# Side-chain replacements in a minibinder against CutA

The target was the periplasmic divalent cation tolerance protein CutA from Cyanophyceae. Its binding site comprised helical surfaces and neighbouring loops and strands, with both nonpolar and acidic side chains.

Target sequence: MSSLEPTLIVIMTTFPEINQAQSTANLLVTEKLAACVQVLPSMTSTYIWEGELCHESEHLVLIKTLQTNYDALASRLRSLHPYETPEIIAIPAIAVDRDYLLWASATL

Starting binder, 76 residues: GEEELKREIRRLKRRTRFNYRFYMNAKRALREAEEEGASEEIIEAIEELMEDASGEYLDEVAELEEVIIELEAVQQ

Computed backbone of the complex, before any changes:
């Protein structure tokens, strides 16, 4: 029963430019790697890069897909991403509305 | 001020590098998609990625040049 239901995951990543985030989202959905991609408004990321403390404007991107798509989707993200070491973090959904899960599964 | 201009130049150089990398990655993805016989919809999506990246790269190079000129004027 539960082992037959697909696991929905949310993949989190960031892009420096809104157009990069949006065009990548379009491609992931078009390739049926993602059911839904949300590009959030600009935020500030703080980190150390090449020895410098950076405060950069970035866009958080939330990608809804099935766990079975993770490897293909992550590979696609790495192949396109402007960063050498992009943030790619997958979080499993512990509970998903049934109708949403059915829709997400059907569109992939 | 001068320090603000210097920070902006460093930021623009980083973003220019990121946009160039994104464009080159999209260009490679397009070649791979064509070789694999990907659908027209996928090809068009990748072409849009390339066009966006190219436009952003050129815009940022122009902006970087303007800020460099502004810095040089302040430093005289």
């Amino acid at each position: 029963m539960s082992s037959l239901e697909p696991t929905l995951i949310v993949i989190m990543t960031t892009f420096p430019e809104i157009n990069q985030a949006q065009s990548t989202a379009n491609l992931l959905v078009t390739e049926k790697l993602a059911a839904c991609v949300q590009v959030l408004p600009s935020m500030t990321s703080t980190y150390i890069w090449e020895g410098e403390l950076c405060h950069e404007s970035e866009h958080l991107v939330l990608i809804k897909t099935l766990q079975t798509n993770y490897d293909a989707l992550a590979s696609r993200l790495r192949s396109l991403h402007p960063y050498e070491t992009p943030e790619i973090i997958a979080i499993p959904a512990i509970a998903v509305d049934r109708d949403y899960l059915l829709w997400a599964s059907a569109t992939l | 001020g001068e320090e603000e201009l210097k920070r902006e130049i460093r930021r623009l150089k980083r973003r220019t590098r990121f946009n160039y990398r994104f464009y080159m990655n999209a260009k490679r993805a397009l070649r791979e998609a064509e070789e694999e016989g990907a659908s027209e919809e996928i090809i068009e999506a990748i072409e849009e990625l390339m066009e966006d990246a190219s436009g952003e790269y050129l815009d940022e190079v122009a902006e970087l040049e303007e800020v460099i000129i502004e810095l040089e004027a302040v430093q005289q």

All structures and outcomes below were computed, and none was measured in a laboratory. Each step was made on the best design so far and compared with it. Residues belong to the binder unless assigned to the target.

Step 1. For the R21K variant, predicted binding was about the same. In helix 1, R21 had hydrogen-bonded to the target's P82 backbone and rested against its P82 and E84. Lysine traded that bond for a salt bridge with target E84, possibly an even exchange.

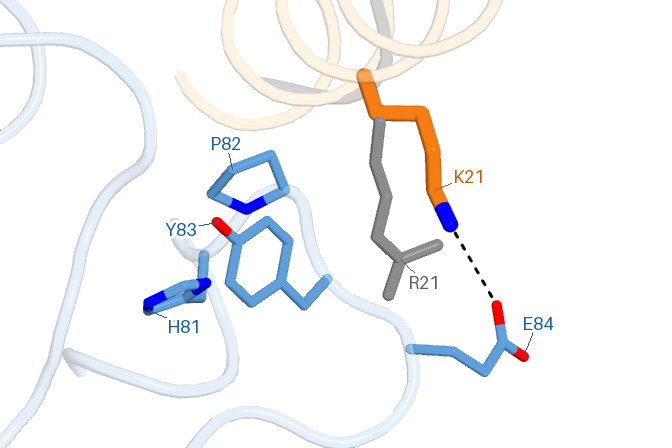
R21K, with the old side chain in gray, the new in orange, and target H81, P82, Y83 and E84 in blue. Dashes in these pictures mark polar contacts in a single prediction; the text follows the consensus of the predictions, so the two can differ.

Step 2. F18Y with F22T was expected to weaken binding. In helix 1, Y18 preserved the contacts with target P16, P82 and Y83. T22 hydrogen-bonded to target Q20 but no longer reached target L80 and P82. Lost nonpolar packing was a plausible cause, although neither replacement was isolated.

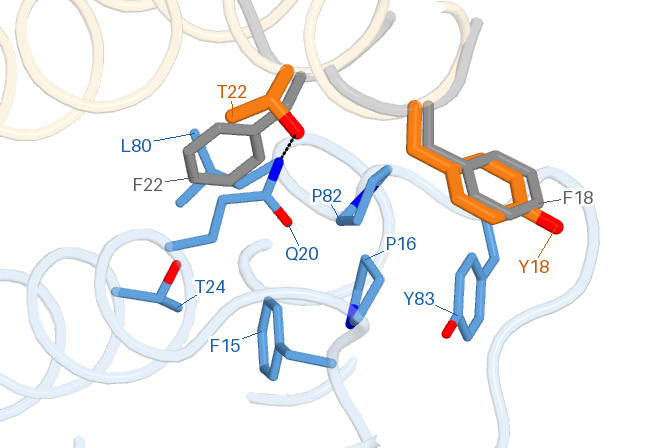
F18Y and F22T among target P16, Q20, L80, P82 and Y83.

Step 3. Under E40D, computed affinity held steady. Neither acid made a lasting contact with the target from this helix 2 position, so chain length probably mattered little.

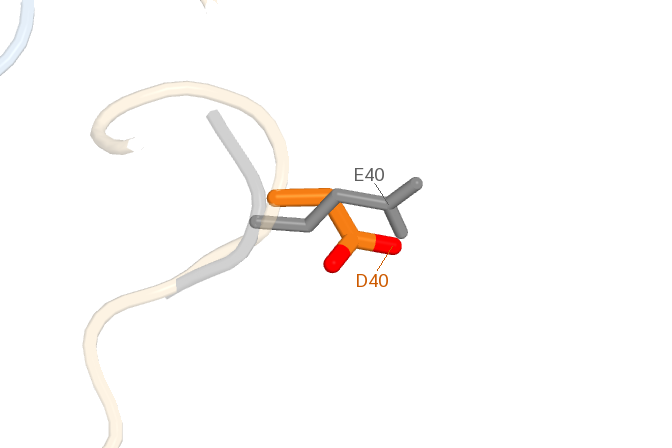
E40D, with no target residue near enough to be drawn.

Step 4. Owing to F22N with D52E, the modelled complex weakened greatly. F22 had lain against target Q20, L80 and P82, and D52, in helix 2, against target N19. The variant could not be placed reliably, leaving its contacts and each replacement's share unknown.

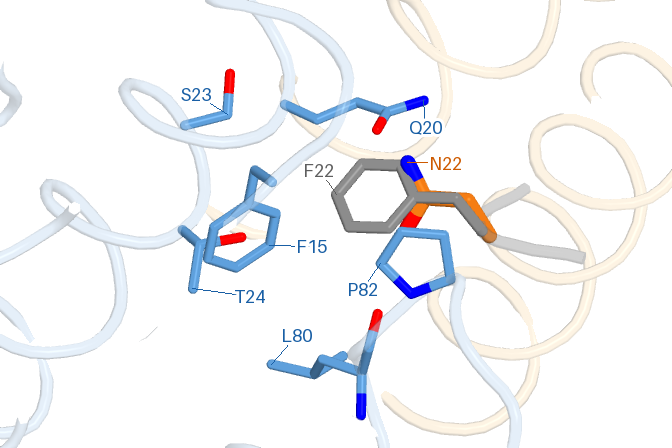
F22N near target Q20, L80 and P82.

Step 5. For the A45H variant, predicted binding was worse. In helix 2, A45 had touched target L27, whereas histidine met target N26 and T30 and hydrogen-bonded to the latter. These polar contacts may have been a poor substitute for the nonpolar one.

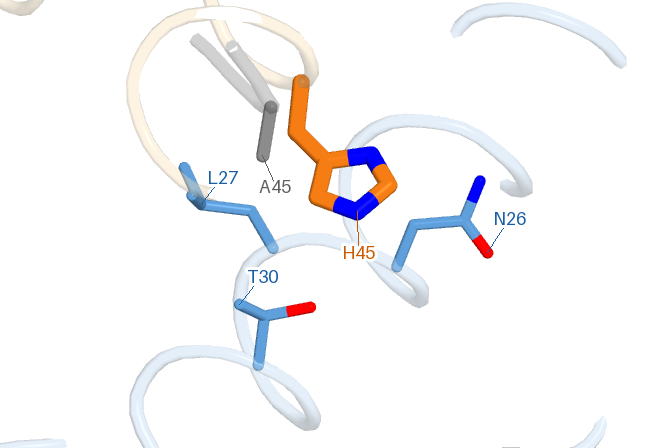
A45H beside target N26, L27 and T30.

Step 6. E48M was expected to leave binding much as it was. E48, in helix 2, had only grazed target N26, and methionine found no steady partner, consistent with a peripheral position.

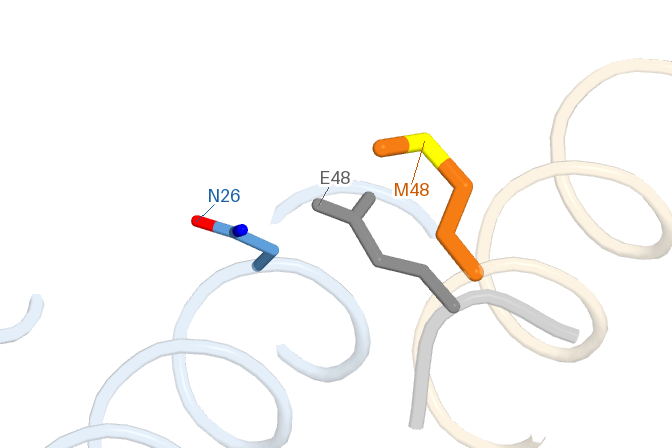
E48M near target N26.

Step 7. Under F22R, computed affinity fell sharply, and no dependable binding arrangement emerged. This single replacement suggested that the nonpolar surface of target L80 and P82 suited an aromatic ring far better than a flexible, charged side chain.

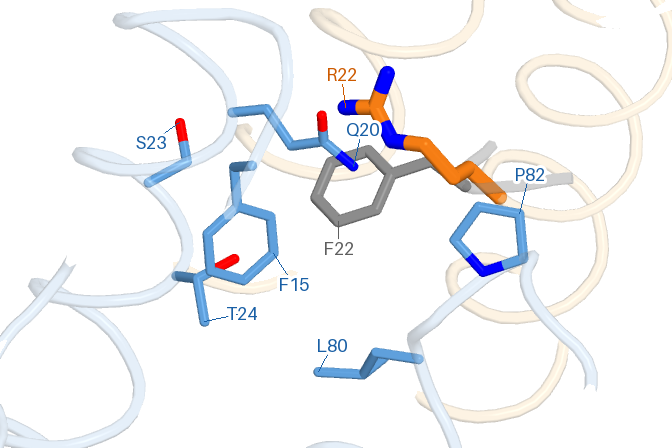
F22R with target Q20, L80 and P82.

Step 8. Owing to N25V, the modelled complex became much weaker, and its geometry was uncertain. In helix 1, N25 had fitted against target S79 and L80 and hydrogen-bonded to the backbone of target L80 and H81. A valine side chain cannot form such bonds, which probably contributed to the loss.

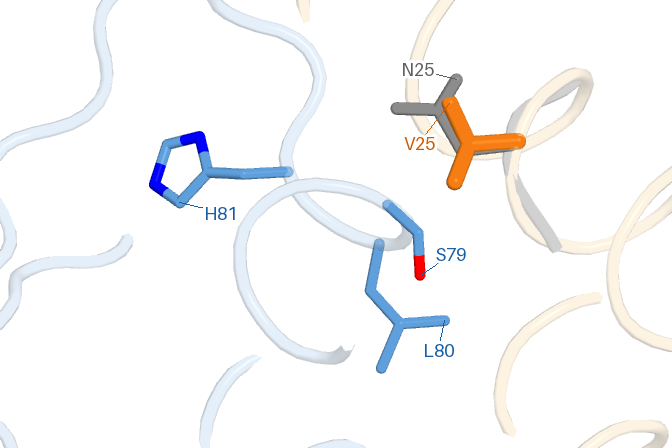
N25V beside target S79, L80 and H81.

Step 9. For the A45I variant, predicted binding was essentially unchanged. Isoleucine kept alanine's contact with target L27 and added target N26 and T30, while L49 lost touch with target L80. Comparison with histidine suggested that bulk was tolerable here if nonpolar packing survived.

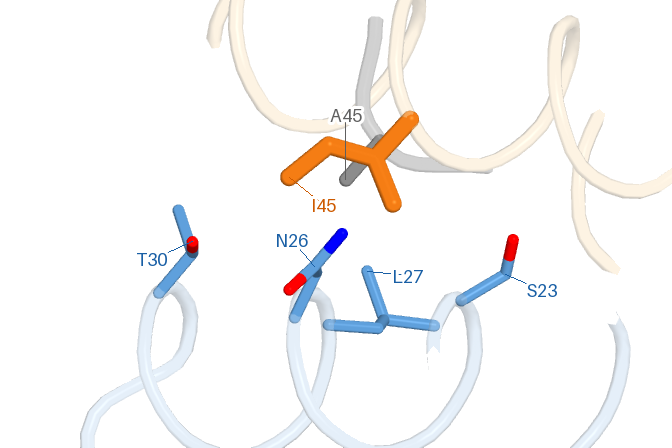
A45I with target S23, N26, L27 and T30.

Step 10. F22V was expected to weaken binding. Valine retained contact with target P82 but not target Q20 or L80, and N25 switched one backbone bond from target L80 to target S79. Hydrophobicity alone appeared insufficient without the ring's reach.

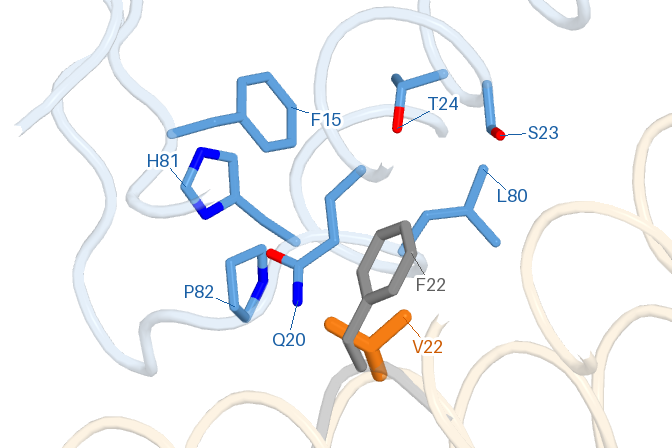
F22V among target Q20, L80, H81 and P82.

Step 11. Under E56D, computed affinity rose, and the replacement was carried forward. In helix 2, the binder's E56 had pressed against the similarly charged target E17. Aspartate remained near that acid but settled against target N19, keeping the hydrogen bond to it. The binder's own N19 also gained a hydrogen bond to target E17. The shorter chain may have fitted better, although the like charges stayed close.

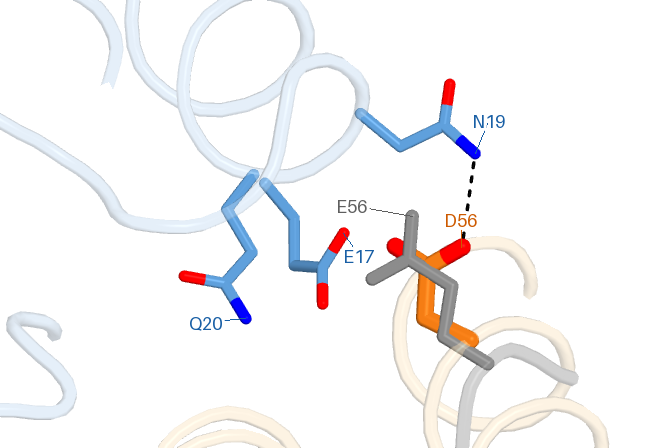
E56D beside target E17, N19 and Q20.

Step 12. With F18R, the modelled complex stayed about as stable as before. F18 had covered target P82 and Y83, and arginine kept only the latter contact. D56 also lost its hydrogen bond to target N19. The contacts did not explain this tolerance, and F18 was retained.

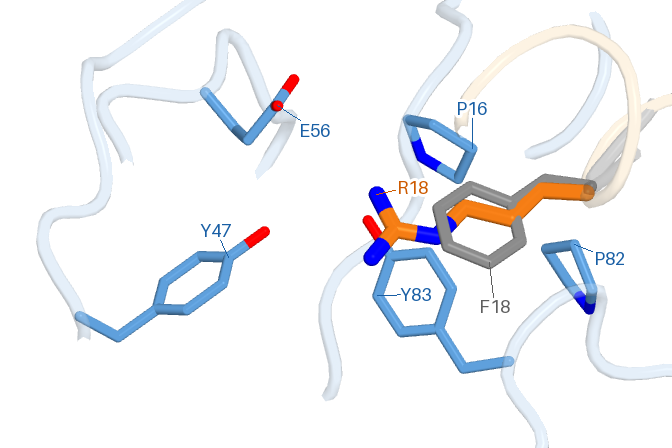
F18R near target P16, E56, P82 and Y83.

Step 13. For the N19A variant, predicted binding improved, making it the best design so far. In helix 1, the binder's N19 had hydrogen-bonded to target E17 and Q20, whereas alanine only brushed the latter. Meanwhile, F18 regained contact with target P16, and N25 added a bond to the backbone of target S79. The smaller residue may have let its neighbours seat better.

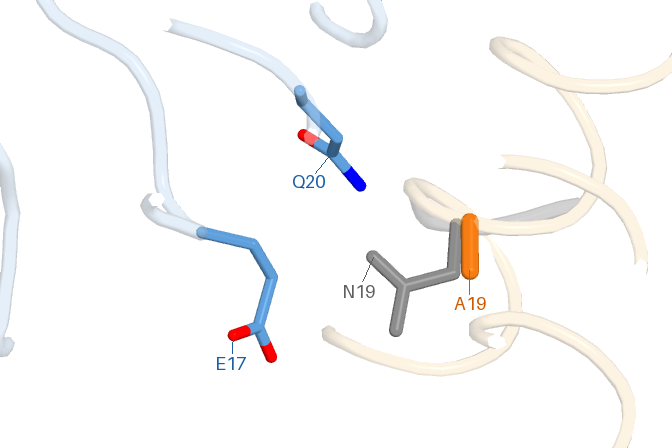
N19A opposite target E17 and Q20.

Step 14. R14P was expected to weaken binding severely. The salt bridge from R14 to target E56 disappeared, and proline scarcely reached target P82. The binder shifted, and R15 lost its links to target P16 and E17. Proline lacks a backbone amide hydrogen, so distortion of helix 1 may have compounded the loss of charge.

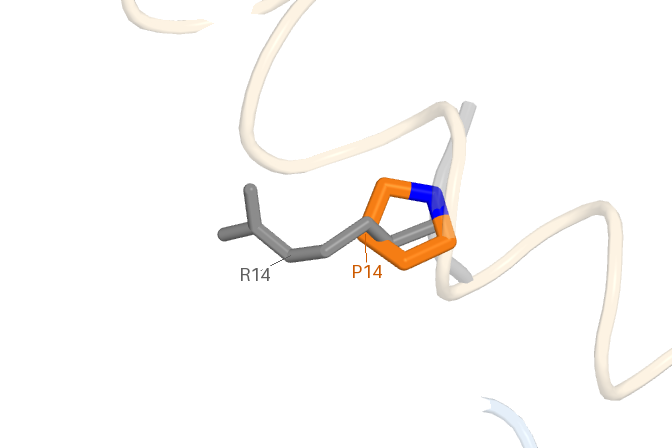
R14P, with the old binder overlaid on the new pose and no target residue near enough to be drawn.

Step 15. Under L49G, computed affinity hardly moved, and leucine was retained. In helix 2, L49 had leaned on target S23 and L27, while glycine only skimmed target S23. New contacts from F22 to target S23 and from D52 to target N19 may have compensated.

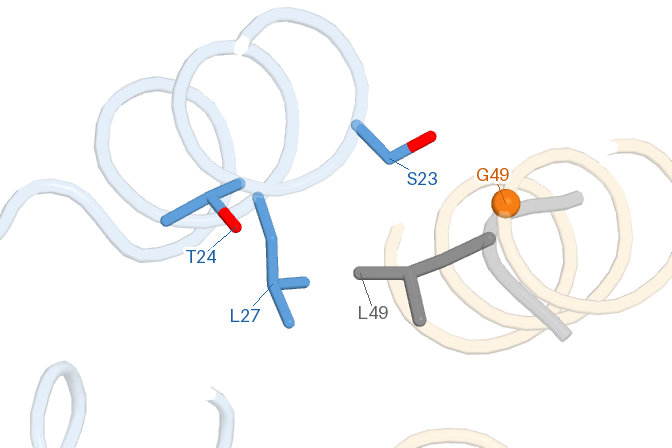
L49G facing target S23, T24 and L27.

Step 16. Owing to E60L, the modelled complex strengthened, and the replacement was kept. In helix 2, E60 had held a negative charge near target E17. Leucine made little contact with that residue, so relief of repulsion was a likelier explanation than new packing.

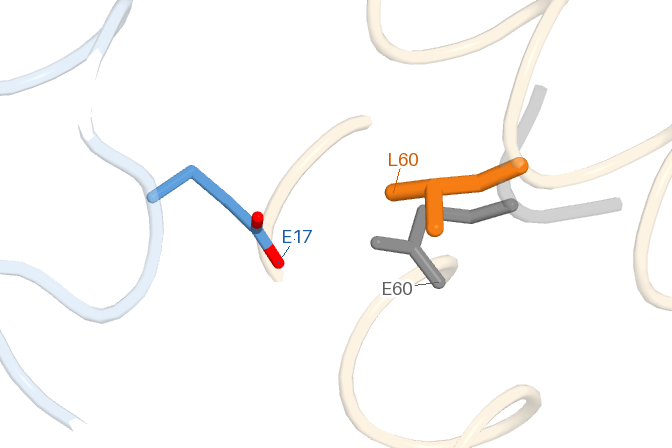
E60L near target E17.

Step 17. For the variant combining A26L and I69A, predicted binding was about the same, and the pair was not adopted. Position 26, in helix 1, only grazed target L80 with either side chain. Position 69, in helix 2, had no persistent target contact before or after.

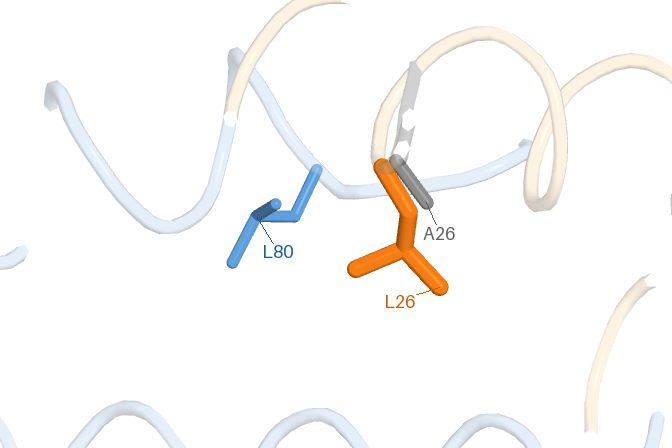
A26L beside target L80.

Step 18. A26L with L49G was expected to improve binding, and both were kept. L26 still made only marginal contact with target L80, and G49 gave up leucine's packing against target S23 and L27. F22, I42 and D52 gained contacts with target S23, T30 and N19, respectively. Neither replacement had helped in its earlier setting, so added bulk on one helix may have complemented lost bulk on the other, though the contacts did not establish this.

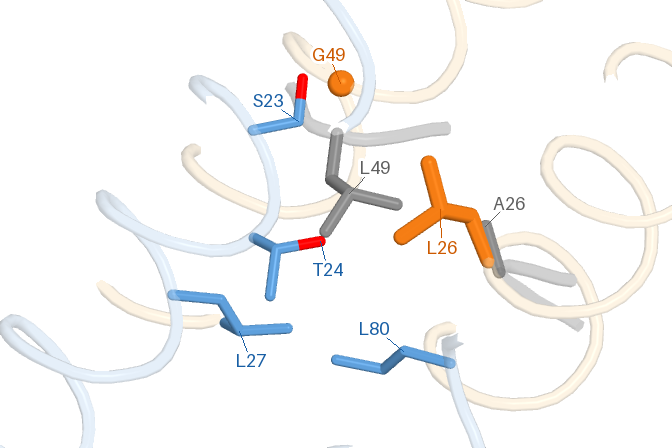
A26L and L49G with target S23, T24, L27 and L80.

The best design overall came from step 18 and carried N19A, A26L, L49G, E56D and E60L. It was predicted to bind far better than the start, and its interface was modelled with confidence.

Final sequence: GEEELKREIRRLKRRTRFAYRFYMNLKRALREAEEEGASEEIIEAIEEGMEDASGDYLDLVAELEEVIIELEAVQQ

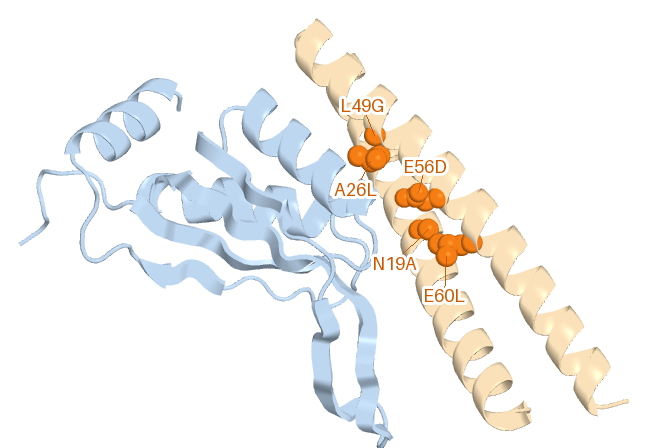
The final complex, with the target in pale blue, the binder in pale orange and the side chains differing from the start as orange spheres.

Overall, the predictions favored an interface carried by helix 1. Position 22 preferred a large nonpolar ring against target Q20, L80 and P82, and position 25 an amide able to bond to the backbone of target L80 and H81. Positively charged R11, R14 and R15 paired with target E56 and E17, while F18 and R21 met the loop around target P82 and each tolerated a replacement. Helix 2 added nonpolar packing through I42 and I46 around target L27, T30 and E31.

Near target E17, the predictions favored a small residue at 19, the shorter acid at 56 and an uncharged residue at 60. They also favored leucine at 26 together with glycine at 49. They disfavored smaller or charged residues at 22, valine at 25, histidine at 45 and proline at 14.